# Side-chain requirements of a minibinder against a bacterial DUF6265 protein

The surface covered on the target, a bacterial DUF6265 domain-containing protein, consisted of β-strands and adjoining loops, where aromatic and aliphatic side chains lay among charged and polar ones. A 68-residue minibinder met it with an N-terminal loop and two helices.

Target sequence: MKTAFAAAGTAAAAAAALIAGSAGAAPLNADAIGQLGWLSGCWAAPGAEAGSSEQWMAPAGGTLLGMSRTVKNGKTTAWEFLQIREVDGQLAYVAKPNGQPEASFKLVSLEGSSAVFENPQHDFPQRIVYKRDGDKLQARIEGTMNGKARGKDFPLQRVGCEGK

Starting binder sequence: MRLYDFDDELIEELFETAANLYKKEIKTGEPLPEDEQELLESAKRMLKAAGVSDEKIYNYGKKLVEED

Backbone model:
């Protein structure tokens, strides 16, 4: 006589959980790291001073590892250790500049050879964009800086990894 | 790419913004409104990453008050 109200309540809760589960479709995780393999290689801006480059190792172990270096007037003035790896179950761009704290940007879009990473809490940028077309890699940073929308493009070209 | 790879024009703009916010704070003797305080702290973090100390920014803001 009292069994009907307990069964109805449980069934309704289970149906709602299934709907919520589909709305929580998972972002790409470490298993998808190979889909970013197009980023691998060595890249430099046309006309950049020798030694200024961005380099990415091939995907392995659920990660991409990379480095960037800036050379000005014959001296290294900046470098940055780069990772794309899982952070809280989601691939993220993790950058550690020399002398600065690490910052993490979640992968929010990956389509073919185009990827977007975001951190809305970062001062600037809040978005990092990479797009590859053959031997060209278009890198972009964008967001709000000083209360204004700003963006900067970094057109890169594939180069030999031997530092030439 | 370096996260704080700012050219000289952007660094100068950030410095001027932060120094003028310090100028306002010094001149009024009161805390900045919340949105301006956040802007100042954000500019200071970016300037620090570019090798510009908070002391330099504050001293310039103070100089601007004295030159008014």
């Amino acid at each position: 006589m009292k069994t009907a109200f307990a069964a109805a309540g449980t069934a309704a809760a289970a149906a709602a959980a299934l709907i919520a589960g589909s709305a929580g479709a998972a972002p790409l995780n470490a298993d998808a790291i190979g889909q970013l393999g197009w980023l691998s290689g060595c890249w430099a801006a046309p006309g950049a001073e020798a030694g200024s480059s961005e380099q990415w190792m091939a995907p392995a172990g659920g990660t991409l590892l990379g480095m960037s270096r800036t050379v000005k007037n014959g001296k290294t003035t900046a470098w940055e250790f780069l990772q794309i790896r899982e952070v809280d179950g989601q691939l993220a761009y993790v950058a550690k500049p020399n002398g600065q704290p690490e910052a993490s940007f979640k992968l929010v879009s990956l389509e073919g050879s185009s990827a977007v990473f975001e951190n809305p809490q970062h001062d600037f940028p809040q978005r990092i964009v990479y797009k590859r077309d053959g031997d060209k890699l278009q890198a972009r940073i964008e967001g709000t800086m000083n209360g204004k929308a700003r963006g900067k493009d970094f057109p890169l070209q594939r180069v030999g990894c031997e530092g030439k | 790419m370096r996260l704080y790879d700012f050219d000289d024009e952007l660094i100068e703009e950030l410095f001027e913004t932060a120094a003028n916010l310090y100028k306002k704070e010094i001149k009024t003797g009161e805390p900045l409104p919340e949105d301006e305080q956040e802007l100042l702290e954000s500019a200071k973090r970016m300037l620090k990453a570019a090798g510009v100390s908070d002391e330099k920014i504050y001293n310039y803001g103070k100089k601007l008050v004295e030159e008014d």

All structures and binding effects described here were computed, not measured. Each variant was compared with the parent sequence, meaning the best design at that point.

## The helices and the target's loops

The mutation L10M altered a leucine in the binder's first helix that rested against target Met145 and Arg150. With it, the binder likely ranked far above the parent sequence. Met10 kept the Met145 contact and exchanged Arg150 for target Phe124, suggesting that its longer, flexible chain reached a hydrophobic surface that leucine could not. L10M was carried forward.

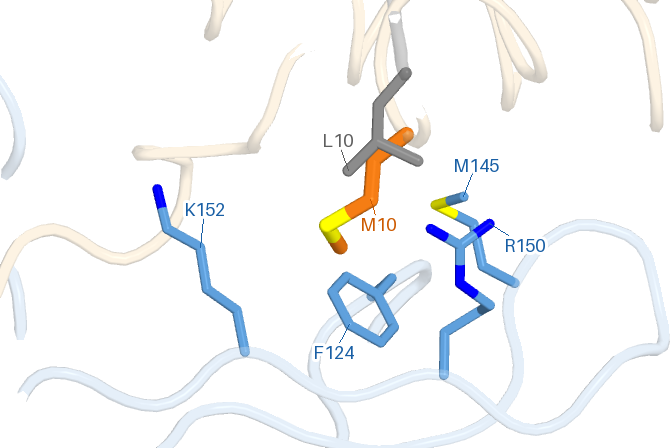
L10M, with the old side chain in gray, the new one in orange, and target Phe124, Met145, Arg150 and Lys152 in blue. Here and below, any dashes link polar atoms that lie close in one sampled model; the text counts only contacts that most of the models share.

M10Y placed an aromatic ring where methionine had touched target Phe124 and Met145. It was predicted to be highly detrimental to binding. The variant could not be positioned reliably on the target, so its contacts were unknown; the rigid ring may have been too bulky.

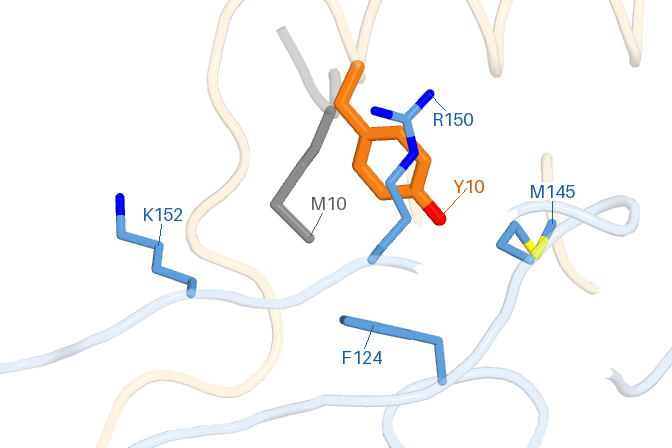
M10Y beside target Phe124, Met145, Arg150 and Lys152.

T17V removed the hydroxyl from a first-helix threonine that lay against target Asn146 and hydrogen-bonded to it. The variant tied with the parent sequence on predicted affinity and was not retained. Valine only grazed Asn146, implying that this hydrogen bond had contributed little.

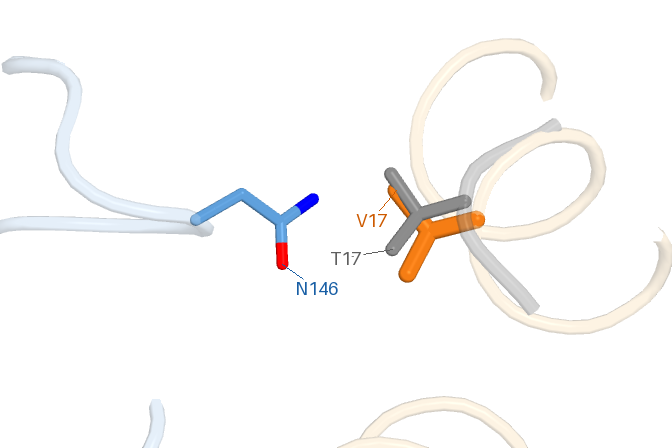
T17V beside target Asn146.

In the second helix, M46Q replaced a methionine that contacted target Asp123, Phe124 and Met145. The resulting binder likely ranked alongside the parent sequence, which was kept. Gln46 touched only Asp123, but binder Phe6 gained contact with Met145, perhaps offsetting the loss.

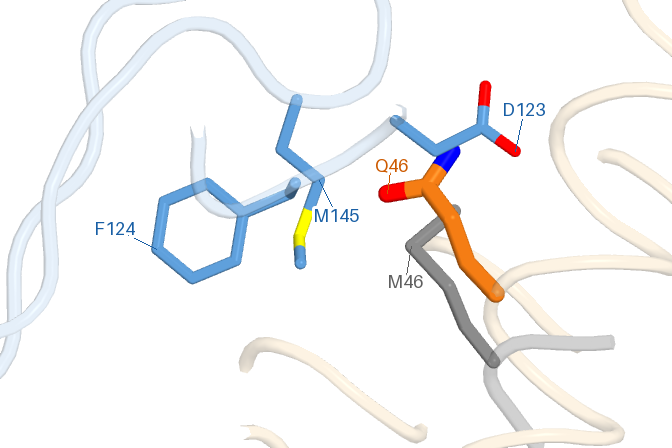
M46Q with target Asp123, Phe124 and Met145.

## The N-terminal loop and the target's strands

D5V changed a binder aspartate that lay against target Phe154 and held Lys152 through a salt bridge and a backbone hydrogen bond. The mutation was predicted to impair binding. Val5 made no persistent contact with the target. Losing the charge, possibly together with the constraint of a β-branched side chain, appeared to release this part of the loop.

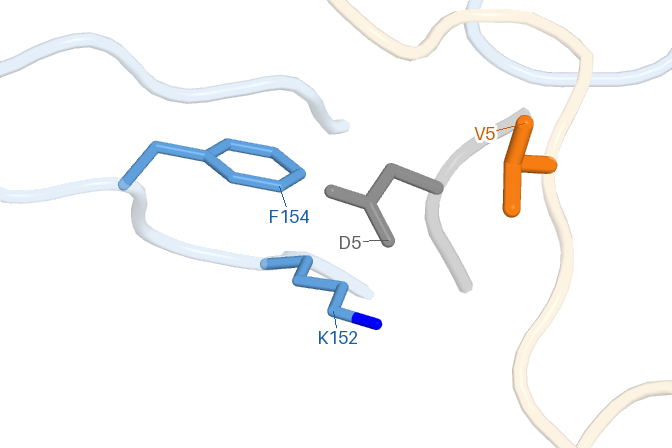
D5V with target Lys152 and Phe154.

M1I altered the binder's first residue, which nestled among target Tyr130, Ala139, Ile141 and Phe154 while its backbone hydrogen-bonded to target Glu54. In modelled affinity, the variant drew level with the parent sequence and was not adopted. Isoleucine preserved those contacts, apparently serving as an equivalent aliphatic filler, and added backbone hydrogen bonds to Tyr93 and Tyr130 without evident benefit.

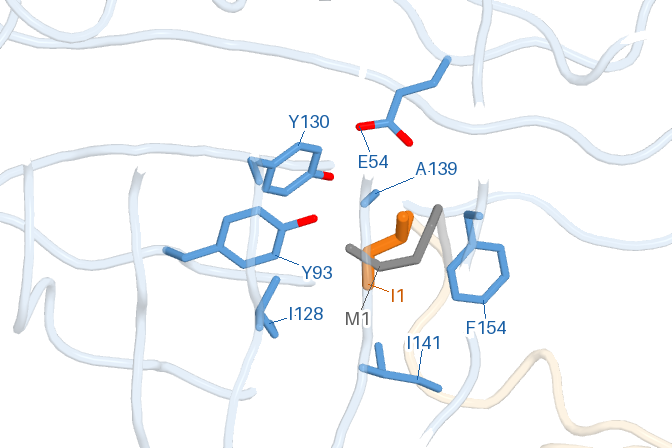
M1I among target Glu54, Tyr93, Tyr130, Ala139, Ile141 and Phe154.

M1F put a ring in place of the same methionine, in the pocket lined by target Tyr130 and Ile141. With this mutation, the binder likely ranked below the parent sequence. Phe1 lay against target Glu54, Ala139 and Phe154, and its backbone bonded to Tyr93 and Tyr130 instead of Glu54. Packing against Tyr130 and Ile141 was lost too, so the ring may have seated the terminus less favorably.

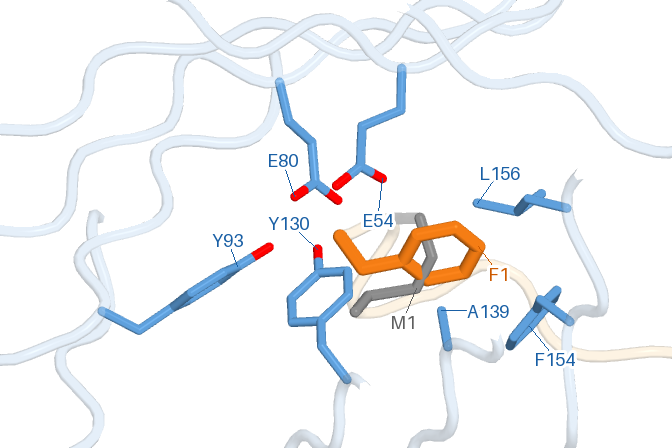
M1F among target Glu54, Tyr93, Tyr130, Ala139 and Phe154.

## The second helix

A43N introduced an amide at a binder alanine that had no lasting contact with the target. It was predicted to benefit binding. Asn43 hydrogen-bonded to target Asn146, plausibly because the longer polar side chain could span the gap. Binder Phe6 also gained contact with target Met145, and Met10 with Arg150 and Gly151, so closer packing nearby may have contributed. A43N joined L10M in the parent sequence.

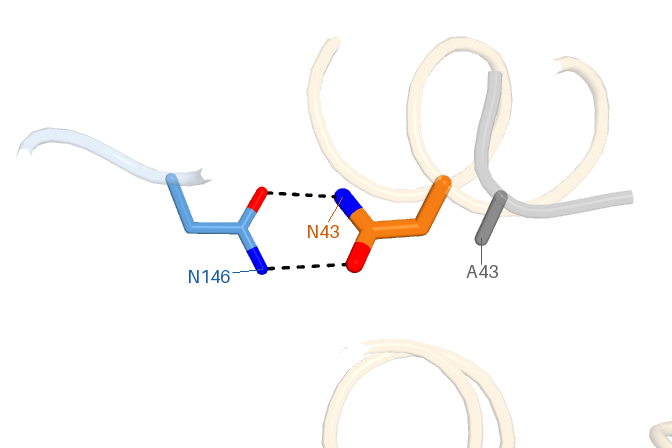
A43N beside target Asn146.

## The pocket around the N-terminus

M1I was tested again on this new background, where Met1 still touched target Tyr130, Ala139, Ile141 and Phe154. The variant matched the parent sequence in computed affinity. Ile1 traded packing against Tyr130 for Tyr93, Ile128 and Arg140, and its backbone bonded to target Glu54, Tyr93 and Tyr130. The wider contacts seemingly added little, and methionine stayed.

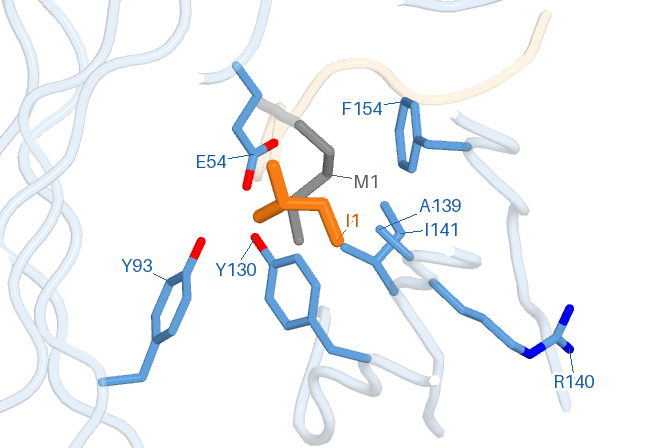
M1I among target Glu54, Tyr93, Tyr130, Arg140, Ile141 and Phe154.

M1Y substituted tyrosine for the methionine in that pocket. This binder likely ranked level with the parent sequence and was set aside. Like phenylalanine, tyrosine lost the packing against target Tyr130 and Ile141, but it reached Leu156 and kept the backbone bond to target Glu54. That may explain why the two rings fared differently, although they were tested on different parent sequences.

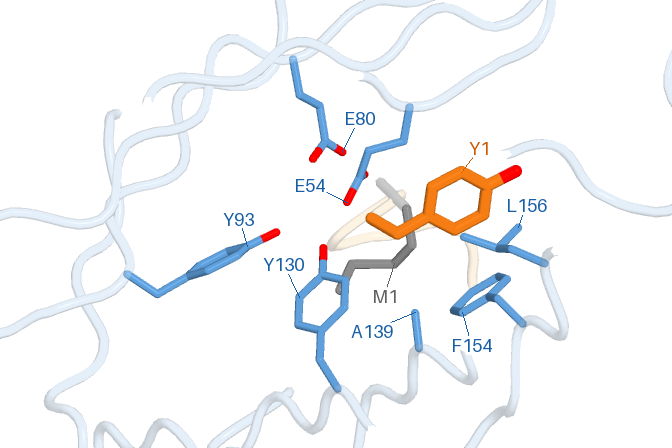
M1Y among target Glu54, Tyr93, Tyr130, Ala139, Phe154 and Leu156.

## The patch around target Phe124

F6L reduced a phenylalanine in the binder's loop that pressed against target Phe124, Ile141 and Met145. The change was predicted to be detrimental to binding. Leu6 reached only Phe124, suggesting that the broad aromatic ring bridged these hydrophobic residues in a way the smaller side chain could not.

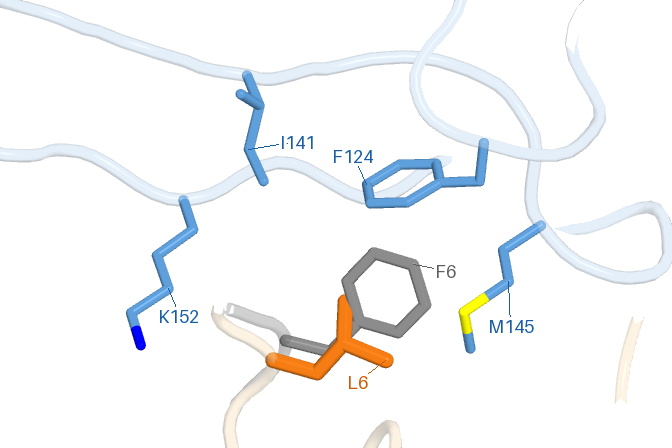
F6L with target Phe124, Ile141, Met145 and Lys152.

R45M removed the charge of a second-helix arginine that formed a salt bridge with target Asp123. Against the parent sequence, the variant tied on expected affinity and was not kept. Met45 instead lay against target Gln100 and made a backbone hydrogen bond to it. Either these contacts compensated, or the salt bridge had been worth little.

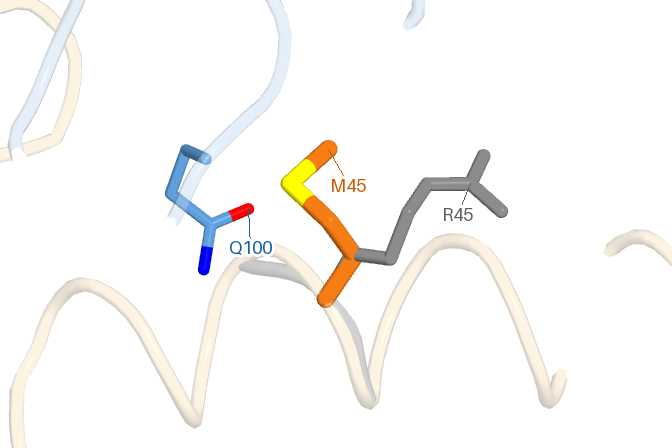
R45M near target Gln100, with the old binder superimposed on the new pose.

M10L restored the original leucine where methionine now contacted target Phe124, Met145, Arg150 and Gly151. With this reversion, the binder likely ranked far below the parent sequence. Leucine retained only Met145 and Arg150, supporting the inference that reaching Phe124 mattered, with or without binder Asn43.

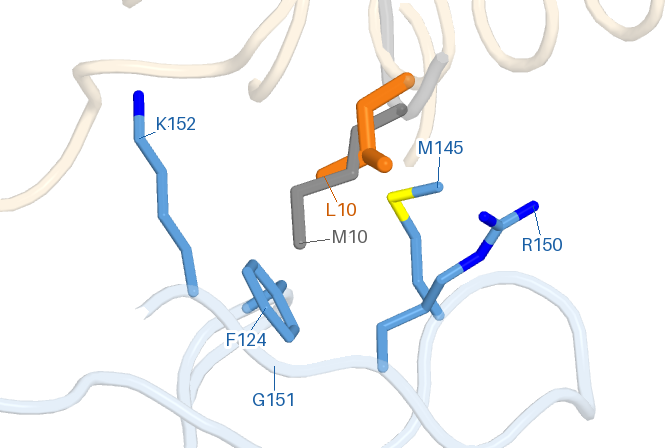
M10L with target Phe124, Met145, Arg150 and Gly151.

M10N exchanged the same methionine, seated against target Phe124 and Met145, for a short polar residue. It was predicted to weaken binding greatly. Asn10 touched Met145 alone, and binder Asp5 lost its backbone bond to target Lys152. The amide was probably both too short and too polar for this patch.

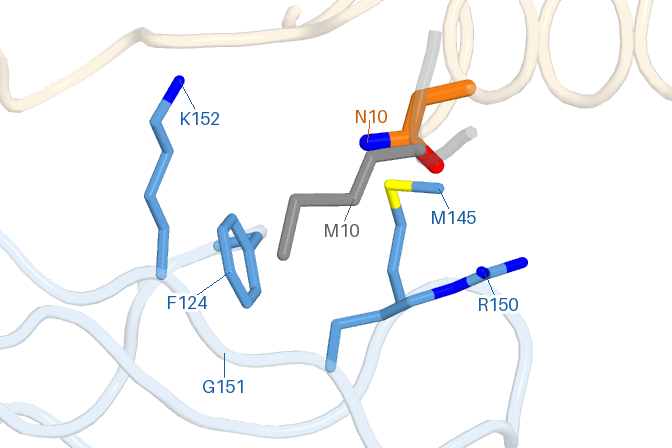
M10N with target Phe124, Met145, Arg150 and Lys152.

## The sites at target Glu54 and Asn146

M1E introduced an acid at the methionine that filled the hydrophobic pocket and bonded through its backbone to target Glu54. The variant lost to the parent sequence on predicted affinity. Glu1 kept that bond but no longer packed against target Tyr130 or Ile141, and its carboxylate lay near that of Glu54. Repulsion and the cost of burying a charge were the likely causes.

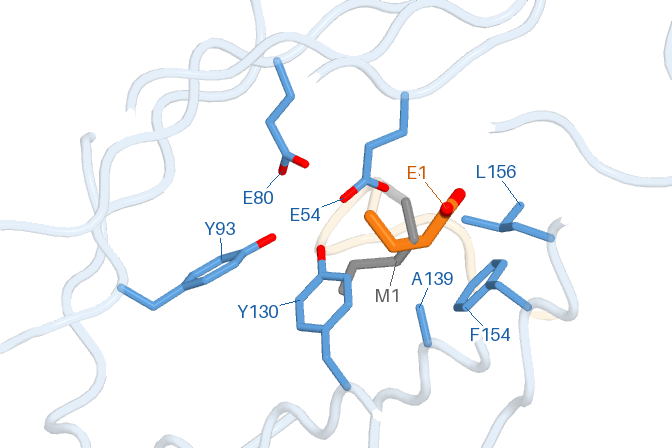
M1E among target Glu54, Tyr93, Tyr130, Ala139 and Phe154.

L39M lengthened a second-helix side chain that only brushed target Asn146. The binder likely ranked alongside the parent sequence, which remained unchanged. Met39 was just as marginal in its contact, consistent with a position at the rim of the interface.

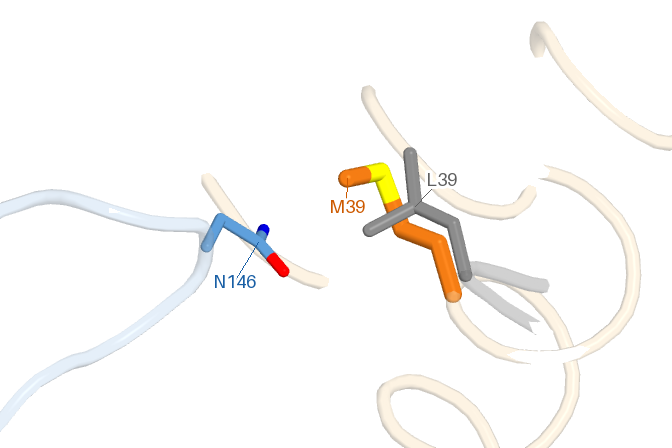
L39M beside target Asn146.

## The interface as a whole

The best design was L10M+A43N, which was predicted to bind far better than the starting sequence and had a confidently modelled interface.

Final binder sequence: MRLYDFDDEMIEELFETAANLYKKEIKTGEPLPEDEQELLESNKRMLKAAGVSDEKIYNYGKKLVEED

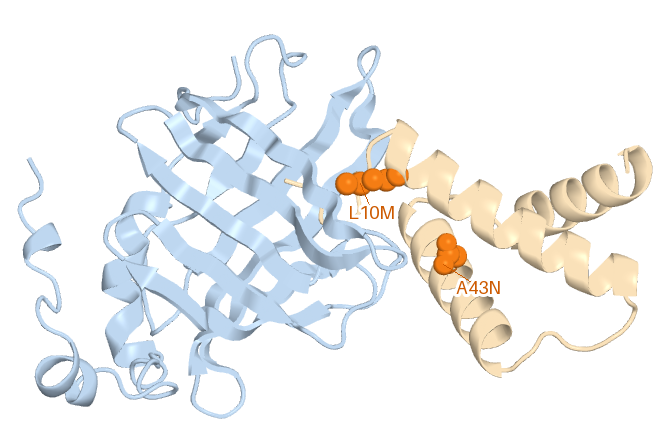
The final complex, with the target in pale blue, the binder in pale orange, and the side chains changed by L10M+A43N as orange spheres.

The predictions favored, above all, hydrophobic side chains that spanned target Phe124 and Met145. At binder position 10 this meant methionine, since leucine, asparagine and tyrosine were each far poorer. At position 6, phenylalanine was preferred to the smaller leucine. The favored polar residues were aspartate at position 5, paired with target Lys152, and asparagine at position 43, hydrogen-bonded to target Asn146.

At binder position 1, the predictions accepted methionine, isoleucine or tyrosine, all with uncharged side chains and a backbone bond to target Glu54. They argued against phenylalanine, which lost that bond, and glutamate, which brought like charges together. Positions 17, 39, 45 and 46 each tolerated the one substitution tried, even where a hydrogen bond or salt bridge disappeared, so a modelled contact was not by itself evidence that a residue carried the interface.